Antibody substitutions against the PUA domain of a tRNA transglycosylase

The surface our binder covers is a patch of helices and loops rich in aromatic side chains, next to strands that carry lysines. It belongs to the PUA domain of tRNA-guanine(15) transglycosylase from Picrophilus torridus. The binder is an antibody Fv, with a heavy chain (HC) and a light chain (LC). All structures and effects described here come from prediction, and none is measured.

Target: GLRVVVDDESGRFNANGYNVFFKFIKSFDTGIIPGNETLVVSEDDDLYAVGKAAVSGIEMYYYKSGVAVKVHEGVN

Starting design: VH: EVQLVESGGGLVQPGGSLRLSCATSGYTDDDYEVHWVRQAPGKGLEWVASIDPSDGKTNYNQRFKGRFTISLDKSKRTAYLQMNSLRAEDTAVYYCASDEYDFFDYWGQGTLVTVSS VL: DIQMTQSPSSLSASVGDRVTITCRASQSTSSPMGYLRHWYQQKPGKAPKVLISYVDYRQSGVPSRFSGSGSGTDFTLTISSLQPEDFATYYCQHYELQRATFGQGTKVEIK

Folding the sequences together gives this model.
Amino acid sequence: GLRVVVDDESGRFNANGYNVFFKFIKSFDTGIIPGNETLVVSEDDDLYAVGKAAVSGIEMYYYKSGVAVKVHEGVN
Amino acid sequence: EVQLVESGGGLVQPGGSLRLSCATSGYTDDDYEVHWVRQAPGKGLEWVASIDPSDGKTNYNQRFKGRFTISLDKSKRTAYLQMNSLRAEDTAVYYCASDEYDFFDYWGQGTLVTVSS
Amino acid sequence: DIQMTQSPSSLSASVGDRVTITCRASQSTSSPMGYLRHWYQQKPGKAPKVLISYVDYRQSGVPSRFSGSGSGTDFTLTISSLQPEDFATYYCQHYELQRATFGQGTKVEIK
């Protein structure tokens, strides 16, 4: 599936259902389009959460504030 | 254009019950939450409850001790706030608001509830 | 269970003045939760509207004289040059997992 990689601090919160903020994204699949189901993962590809992309993957490169992935379910 | 419209406010005696409605339109999916926020005359905003239409999960302000229940009719795209055992201090304008990205971006006009003998 | 305390509770200022409203959370929150702080404006008889989200992100259509800042427990809303249409009550909010807490509000009056 399409992936957004976050730092571990954000990931711990995302695993509890918190949304993913642009500020904490380390990398992302550029093929993401808004509304895509998106996996929120660690750098080691461990799953933190599943959600819906708010913007395209290319747009994630330019944003500094706000929600990038609306989390529907965290793993915890 | 998202719109929220509250209805159901009015005069009710202490100890009575009232159900408020919040009709939503303009959303294309269930990926938003509906909240109730109240404001007593001359006072500030107080968050009351929320419901997530996608999975039905609810959250409540503990101050109301289970007297208020939020619910949803998905087919009507309408959220409800059932208020029981009403007290004079529950007199307020009740707003519904919607939240997609962790802040309240759309609000209704409010509906007044007056609890008085 | 975070309480949000605003100060001042009211203020009166002249057109053109710089106005600062502060909001204090009852406890510090870890990043990223410290970004779930928002500011709303409410004019008499109207529903609130969001001005600033995520501490410092100005919403579309909000004049550039409004700005937000802060970290940890302390967050501020600044109006760099107060205008007559800024007469309103301002609320800070902490948001967390579909729950919200508002500050008590700050009423801004124009001299």

Numbering is sequential along each chain. Binder residues and substitutions carry HC or LC, and unlabelled residues belong to the target. At the start, the LC loops cover F13, Y18, F21 and F24, while the HC loops face N19, K52 and K70.

The LC S30F variant is predicted to lose affinity for the target. The serine, in CDR-L1, only grazes E9 and F13. Phenylalanine rests against F13 and LC P32 gains contact with E9, but HC D31 loses its hydrogen bond to H72. The added aromatic contact apparently does not pay for accommodating a larger side chain.

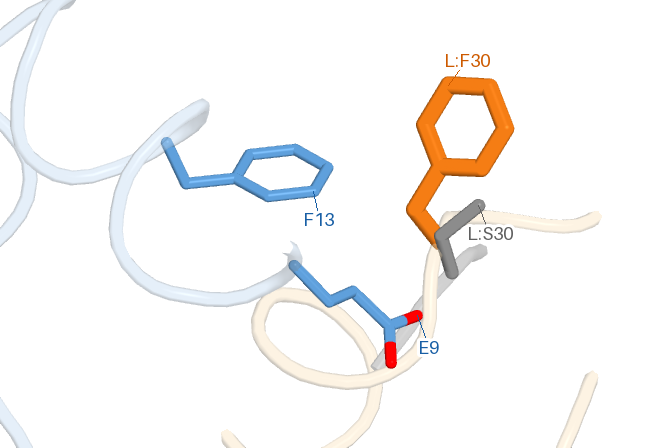
LC S30F beside target E9 and F13, with the old side chain gray, the new one orange and target residues blue. Only one of the repeated predictions is pictured each time, with dashes for its possible hydrogen bonds; a bond that most other predictions lack is treated as absent in the text.

Here is the prediction for the LC Y35E variant: it binds worse. This CDR-L1 tyrosine lies against K23 and F24 on a target helix. Glutamate forms a salt bridge with K23 and touches F21, but gives up F24. We can infer that the ring's broad surface is worth more here than a charge pair.

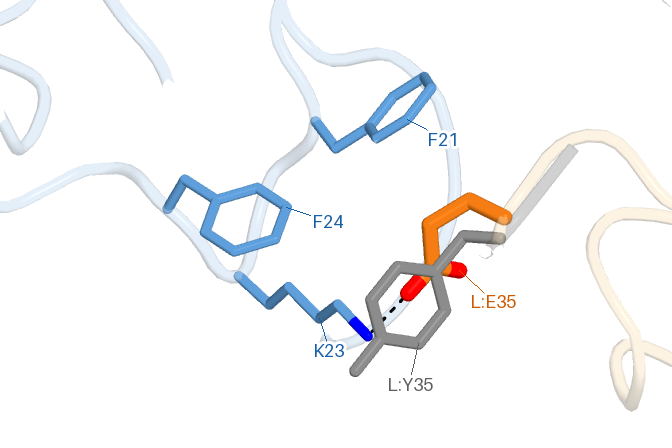
LC Y35E with target F21, K23 and F24.

For the binder, LC S31P means weaker predicted binding. Serine in this CDR-L1 position brushes E9, F13 and F24, whereas proline settles against E9. Neighbouring residues gain contacts, but LC P32 leaves F21 and HC D31 loses contacts with K70 and H72. Proline restricts the backbone, so a second one beside LC P32 may reshape the loop unfavorably.

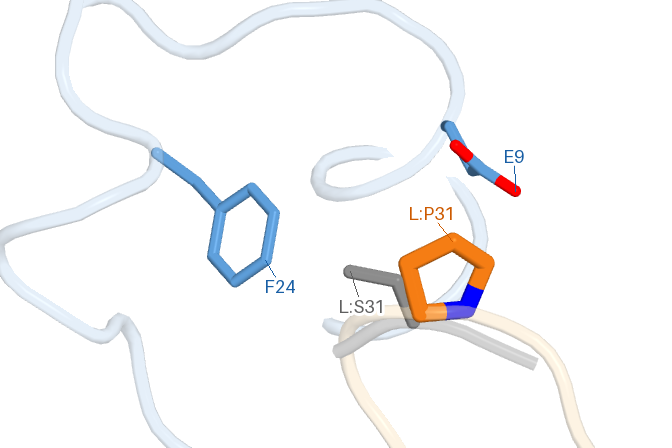
LC S31P with target E9 and F24.

The LC M33W variant is expected to lose affinity. Methionine and tryptophan both reach from CDR-L1 to F13 and Y18, and nearby residues even gain contacts, so the contacts do not explain the loss. Perhaps a flexible chain fits these rings better than a rigid indole.

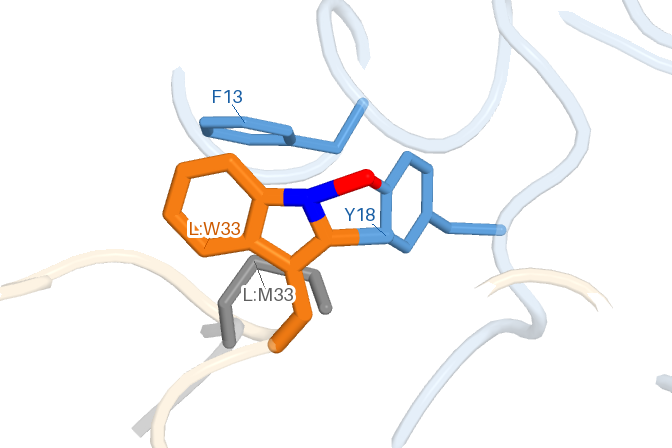
LC M33W with target F13 and Y18.

With the LC L97I variant, the prediction is weaker binding. Either isomer, in CDR-L3, lies against the target loop at G17 and Y18. Around it, contacts shuffle: LC Y35 trades F24 for F21 and a hydrogen bond to the G66 backbone, while LC E96 loses its hydrogen bond to Y18. Branching closer to the backbone may shift how the loop sits.

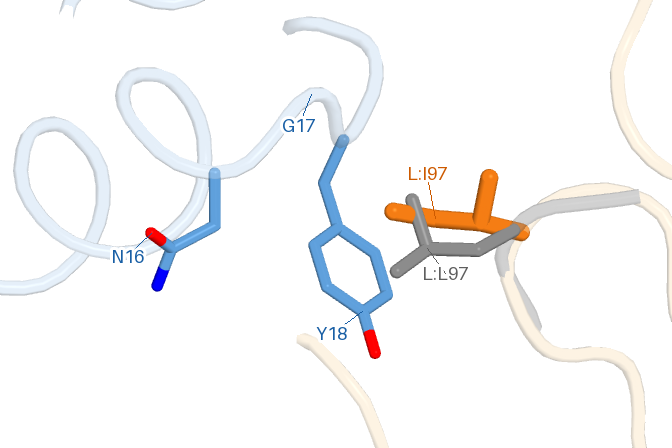
LC L97I with target N16, G17 and Y18.

HC D102L makes the binder's predicted binding far worse. The aspartate, in CDR-H3, hydrogen bonds to N19, and leucine has no polar group to take over that role. The variant cannot be placed reliably on the target, so we cannot read its contacts. The polar pairing is plausibly an anchor for the interface.

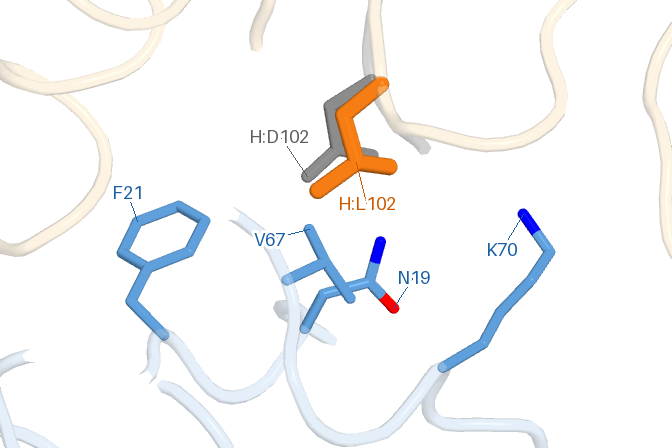
HC D102L, laid onto the earlier design's pose, with target N19, F21, V67 and K70.

The HC D29E variant is predicted to keep about the affinity of the best design so far. Both acids form a salt bridge from CDR-H1 to K52, whose flexible side chain can presumably accommodate either length. HC D31 loses contacts with K70 and H72 at no evident cost. We keep the aspartate.

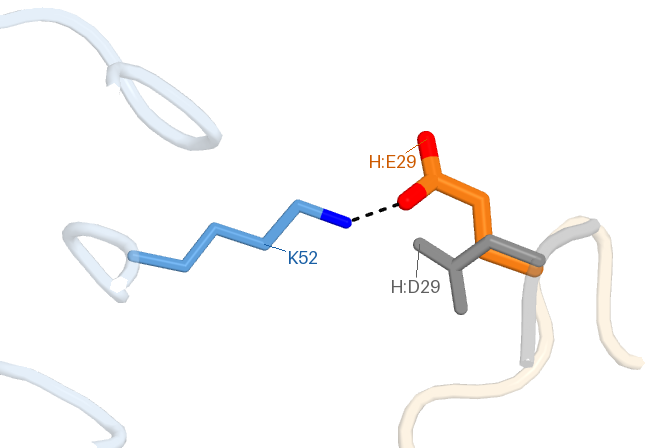
HC D29E with target K52.

Here is the prediction for the LC Y57R variant: it binds better. The CDR-L2 tyrosine rests on S65. Arginine keeps that contact, extends to Y63 and hydrogen bonds to the S65 backbone, so its reach and donor groups seem to suit this target loop. Elsewhere, HC D31 gains a backbone hydrogen bond to K70, and HC E100 a salt bridge with K52. This variant becomes the best design so far.

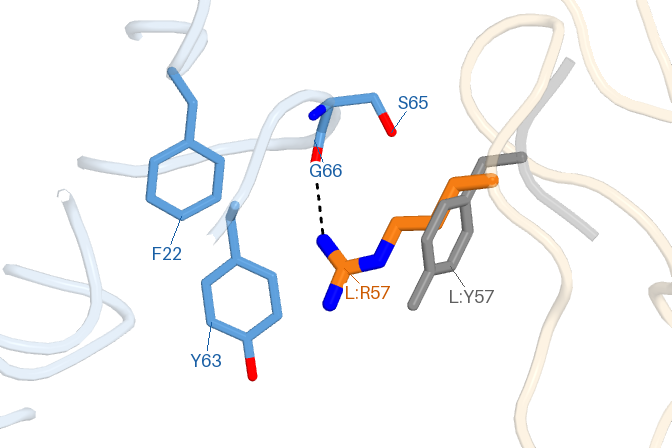
LC Y57R with target F22, Y63, S65 and G66.

For the binder, LC P32S means weaker predicted binding. The CDR-L1 proline nestles among F13, F21 and F24. Serine keeps F13 and F24 but loses F21, and HC D31 loses its backbone hydrogen bond to K70. A small polar residue probably serves these rings less well, and it also frees the loop's backbone.

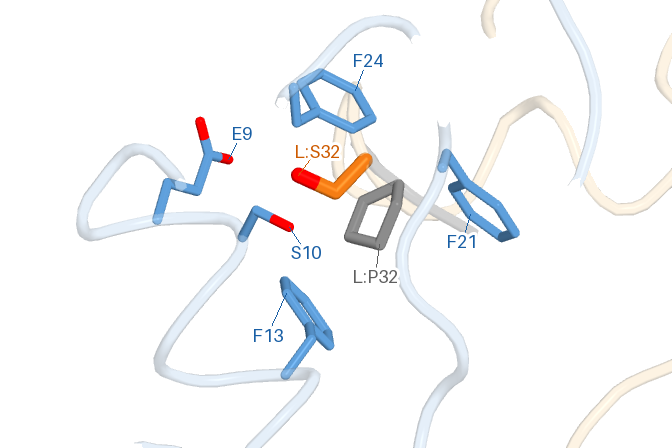
LC P32S with target E9, S10, F13, F21 and F24.

The LC E96D variant is expected to gain affinity. Both acids, in CDR-L3, touch Y18 and hydrogen bond to it, so the local contacts do not explain the gain. The shorter one may allow a closer fit: LC L36 now meets Y18 and HC D31 forms a salt bridge with K70, although LC P32 leaves F21 and LC Y54 leaves S65. We carry it forward alongside LC Y57R.

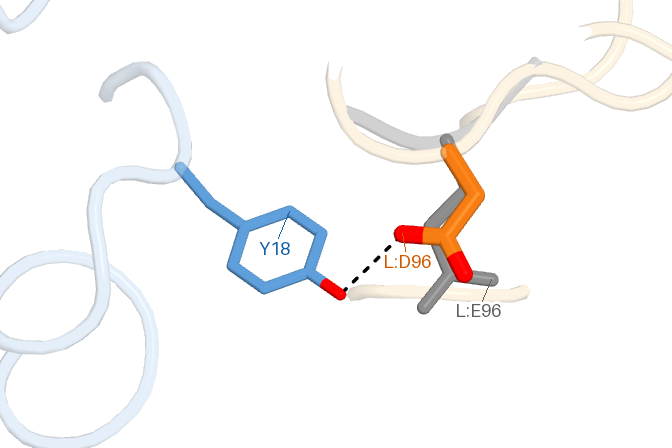
LC E96D with target Y18.

With the HC Y101F variant, the prediction is about the same binding. Either ring, in CDR-H3, lies against A54, V67 and K70. The hydroxyl therefore seems dispensable, with the ring doing the work. The tyrosine stays.

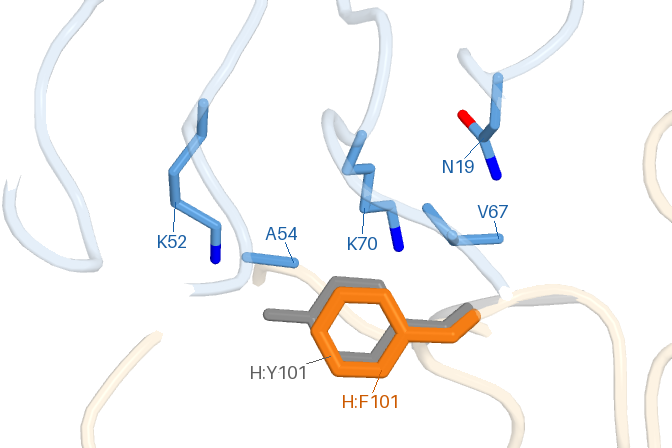
HC Y101F with target N19, K52, A54, V67 and K70.

LC R57I makes the binder's predicted binding worse. Isoleucine still touches S65, but it neither reaches Y63 nor donates a hydrogen bond to the S65 backbone. HC D31 also loses contacts with K70 and H72. Tyrosine and isoleucine both lack the extra interactions that arginine makes, which supports our reading of this position.

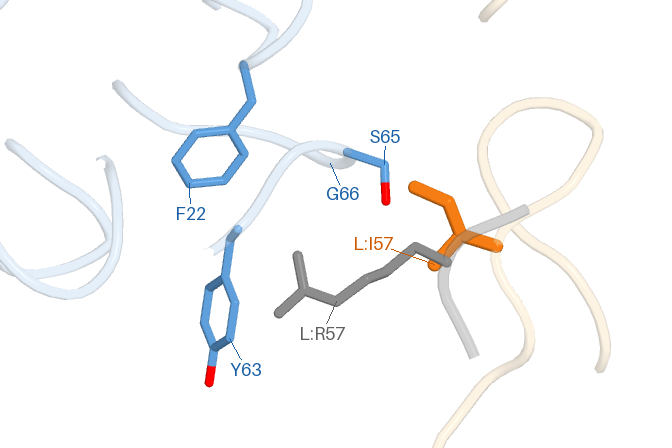
LC R57I with target F22, Y63, S65 and G66.

The LC Y35K variant is predicted to lose a great deal of affinity. Tyrosine by now covers F21, K23 and F24, whereas lysine only skims K23, and LC M33 comes away from F13. Both charged replacements tried here remove the ring, probably the shared problem. Lysine may suffer further from placing a positive charge beside K23.

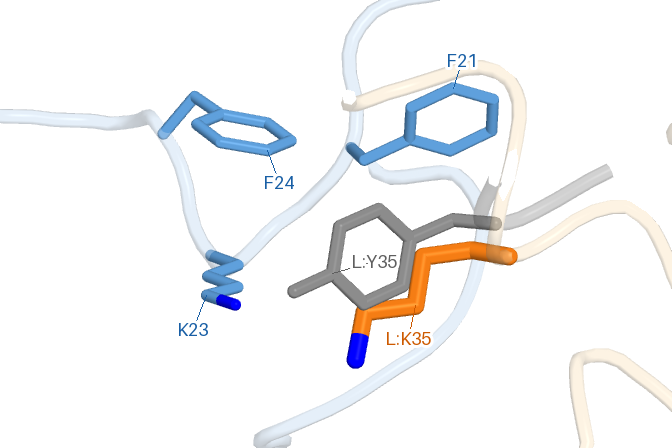
LC Y35K with target F21, K23 and F24.

Here is the prediction for the LC L36I variant: it binds about the same. Both isomers reach from CDR-L1 to Y18 and F21, though LC Y35 loses contact with F21. This position seems to accept either aliphatic shape, unlike LC 97. We keep the leucine.

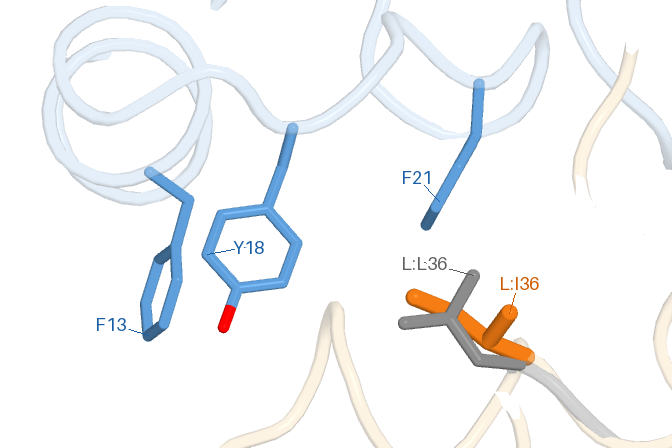
LC L36I with target F13, Y18 and F21.

For the binder, HC E100W means far weaker predicted binding. The CDR-H3 glutamate forms a salt bridge with K52 and a backbone hydrogen bond to K70. Tryptophan keeps the backbone bond and leans on K70, but the salt bridge goes, as do the bonds from HC D31 to K70. A bulky neutral ring likely both crowds these lysines and removes a favorable charge.

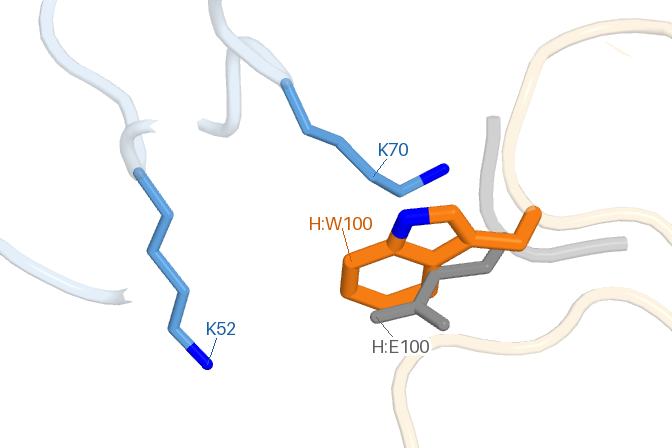
HC E100W with target K52 and K70.

The LC P32S variant, now made with LC E96D present, is expected to lose a great deal of affinity. Proline here touches E9, F13 and F24, and serine retains only F13. HC D31 also loses its bonds to K70 and H72. Losses in both backgrounds suggest that proline helps seat the whole binder.

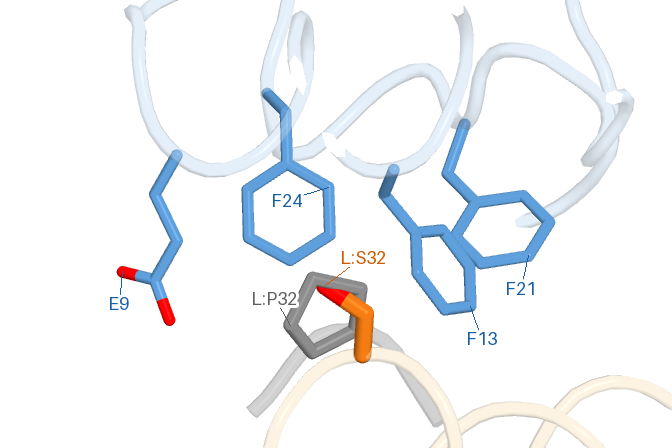
LC P32S with target E9, F13, F21 and F24.

With the LC Y54F variant, the prediction is better binding. Both rings, in CDR-L2, lie against F21, G66 and V67. The contacts do not explain the gain, particularly as the salt bridges from HC D31 to K70 and from HC E100 to K52 disappear. Possibly this largely nonpolar spot is better off without a hydroxyl. The variant becomes the best design so far.

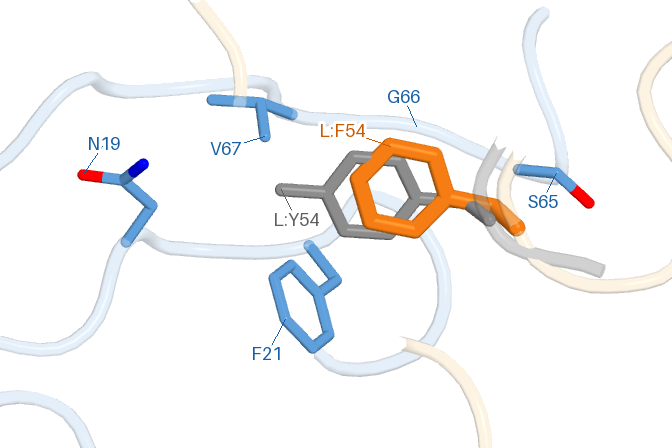
LC Y54F with target N19, F21, S65, G66 and V67.

HC E33V leaves the binder's predicted binding about the same. The CDR-H1 glutamate forms a salt bridge with K70, while valine makes no lasting contact with the target, and HC Y101 loses A54. However, HC D31 picks up a salt bridge with K70, which may compensate. The glutamate stays.

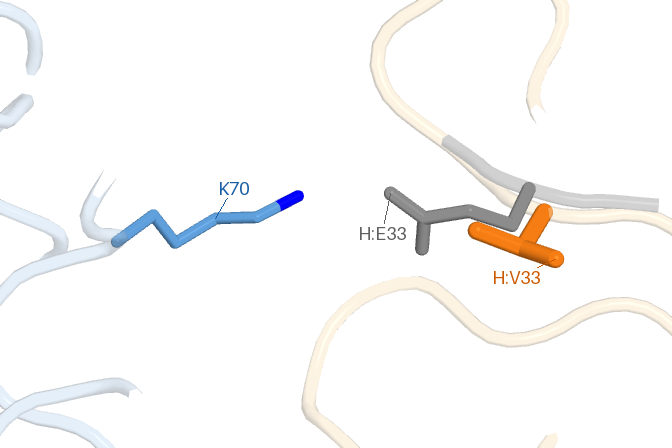
HC E33V with target K70.

The best design overall carries LC Y57R, LC E96D and LC Y54F. It is predicted to bind far better than the starting design, and its interface is modelled with confidence.

Final design: VH: EVQLVESGGGLVQPGGSLRLSCATSGYTDDDYEVHWVRQAPGKGLEWVASIDPSDGKTNYNQRFKGRFTISLDKSKRTAYLQMNSLRAEDTAVYYCASDEYDFFDYWGQGTLVTVSS VL: DIQMTQSPSSLSASVGDRVTITCRASQSTSSPMGYLRHWYQQKPGKAPKVLISFVDRRQSGVPSRFSGSGSGTDFTLTISSLQPEDFATYYCQHYDLQRATFGQGTKVEIK

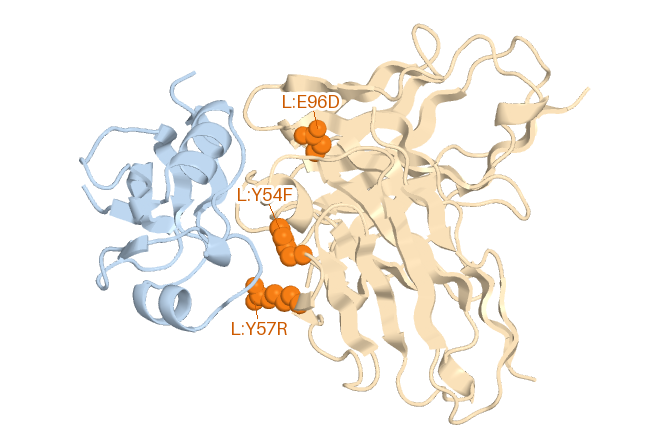
The whole final complex, with the target pale blue, the binder pale orange and side chains that differ from the start as orange spheres.

What does this target want from a binder? Over F13, Y18, F21 and F24, the predictions favor fitted, largely nonpolar side chains: proline at LC 32, methionine at LC 33, tyrosine at LC 35, leucine or isoleucine at LC 36, and leucine at LC 97. They prefer the shorter acid at LC 96 beside Y18, phenylalanine at LC 54 against G66 and V67, and arginine at LC 57 to reach Y63 and the S65 backbone.

On the HC side, they favor aspartate at HC 102 for N19, tyrosine or phenylalanine at HC 101, and acids near K52 and K70, especially glutamate at HC 100. Individual salt bridges appear more negotiable, since HC 29 takes either acid and HC 33 tolerates valine. The predictions argue against large rings at LC 30 and LC 33, proline at LC 31, serine at LC 32, either charge at LC 35, and hydrophobic replacements for the acids at HC 100 and HC 102.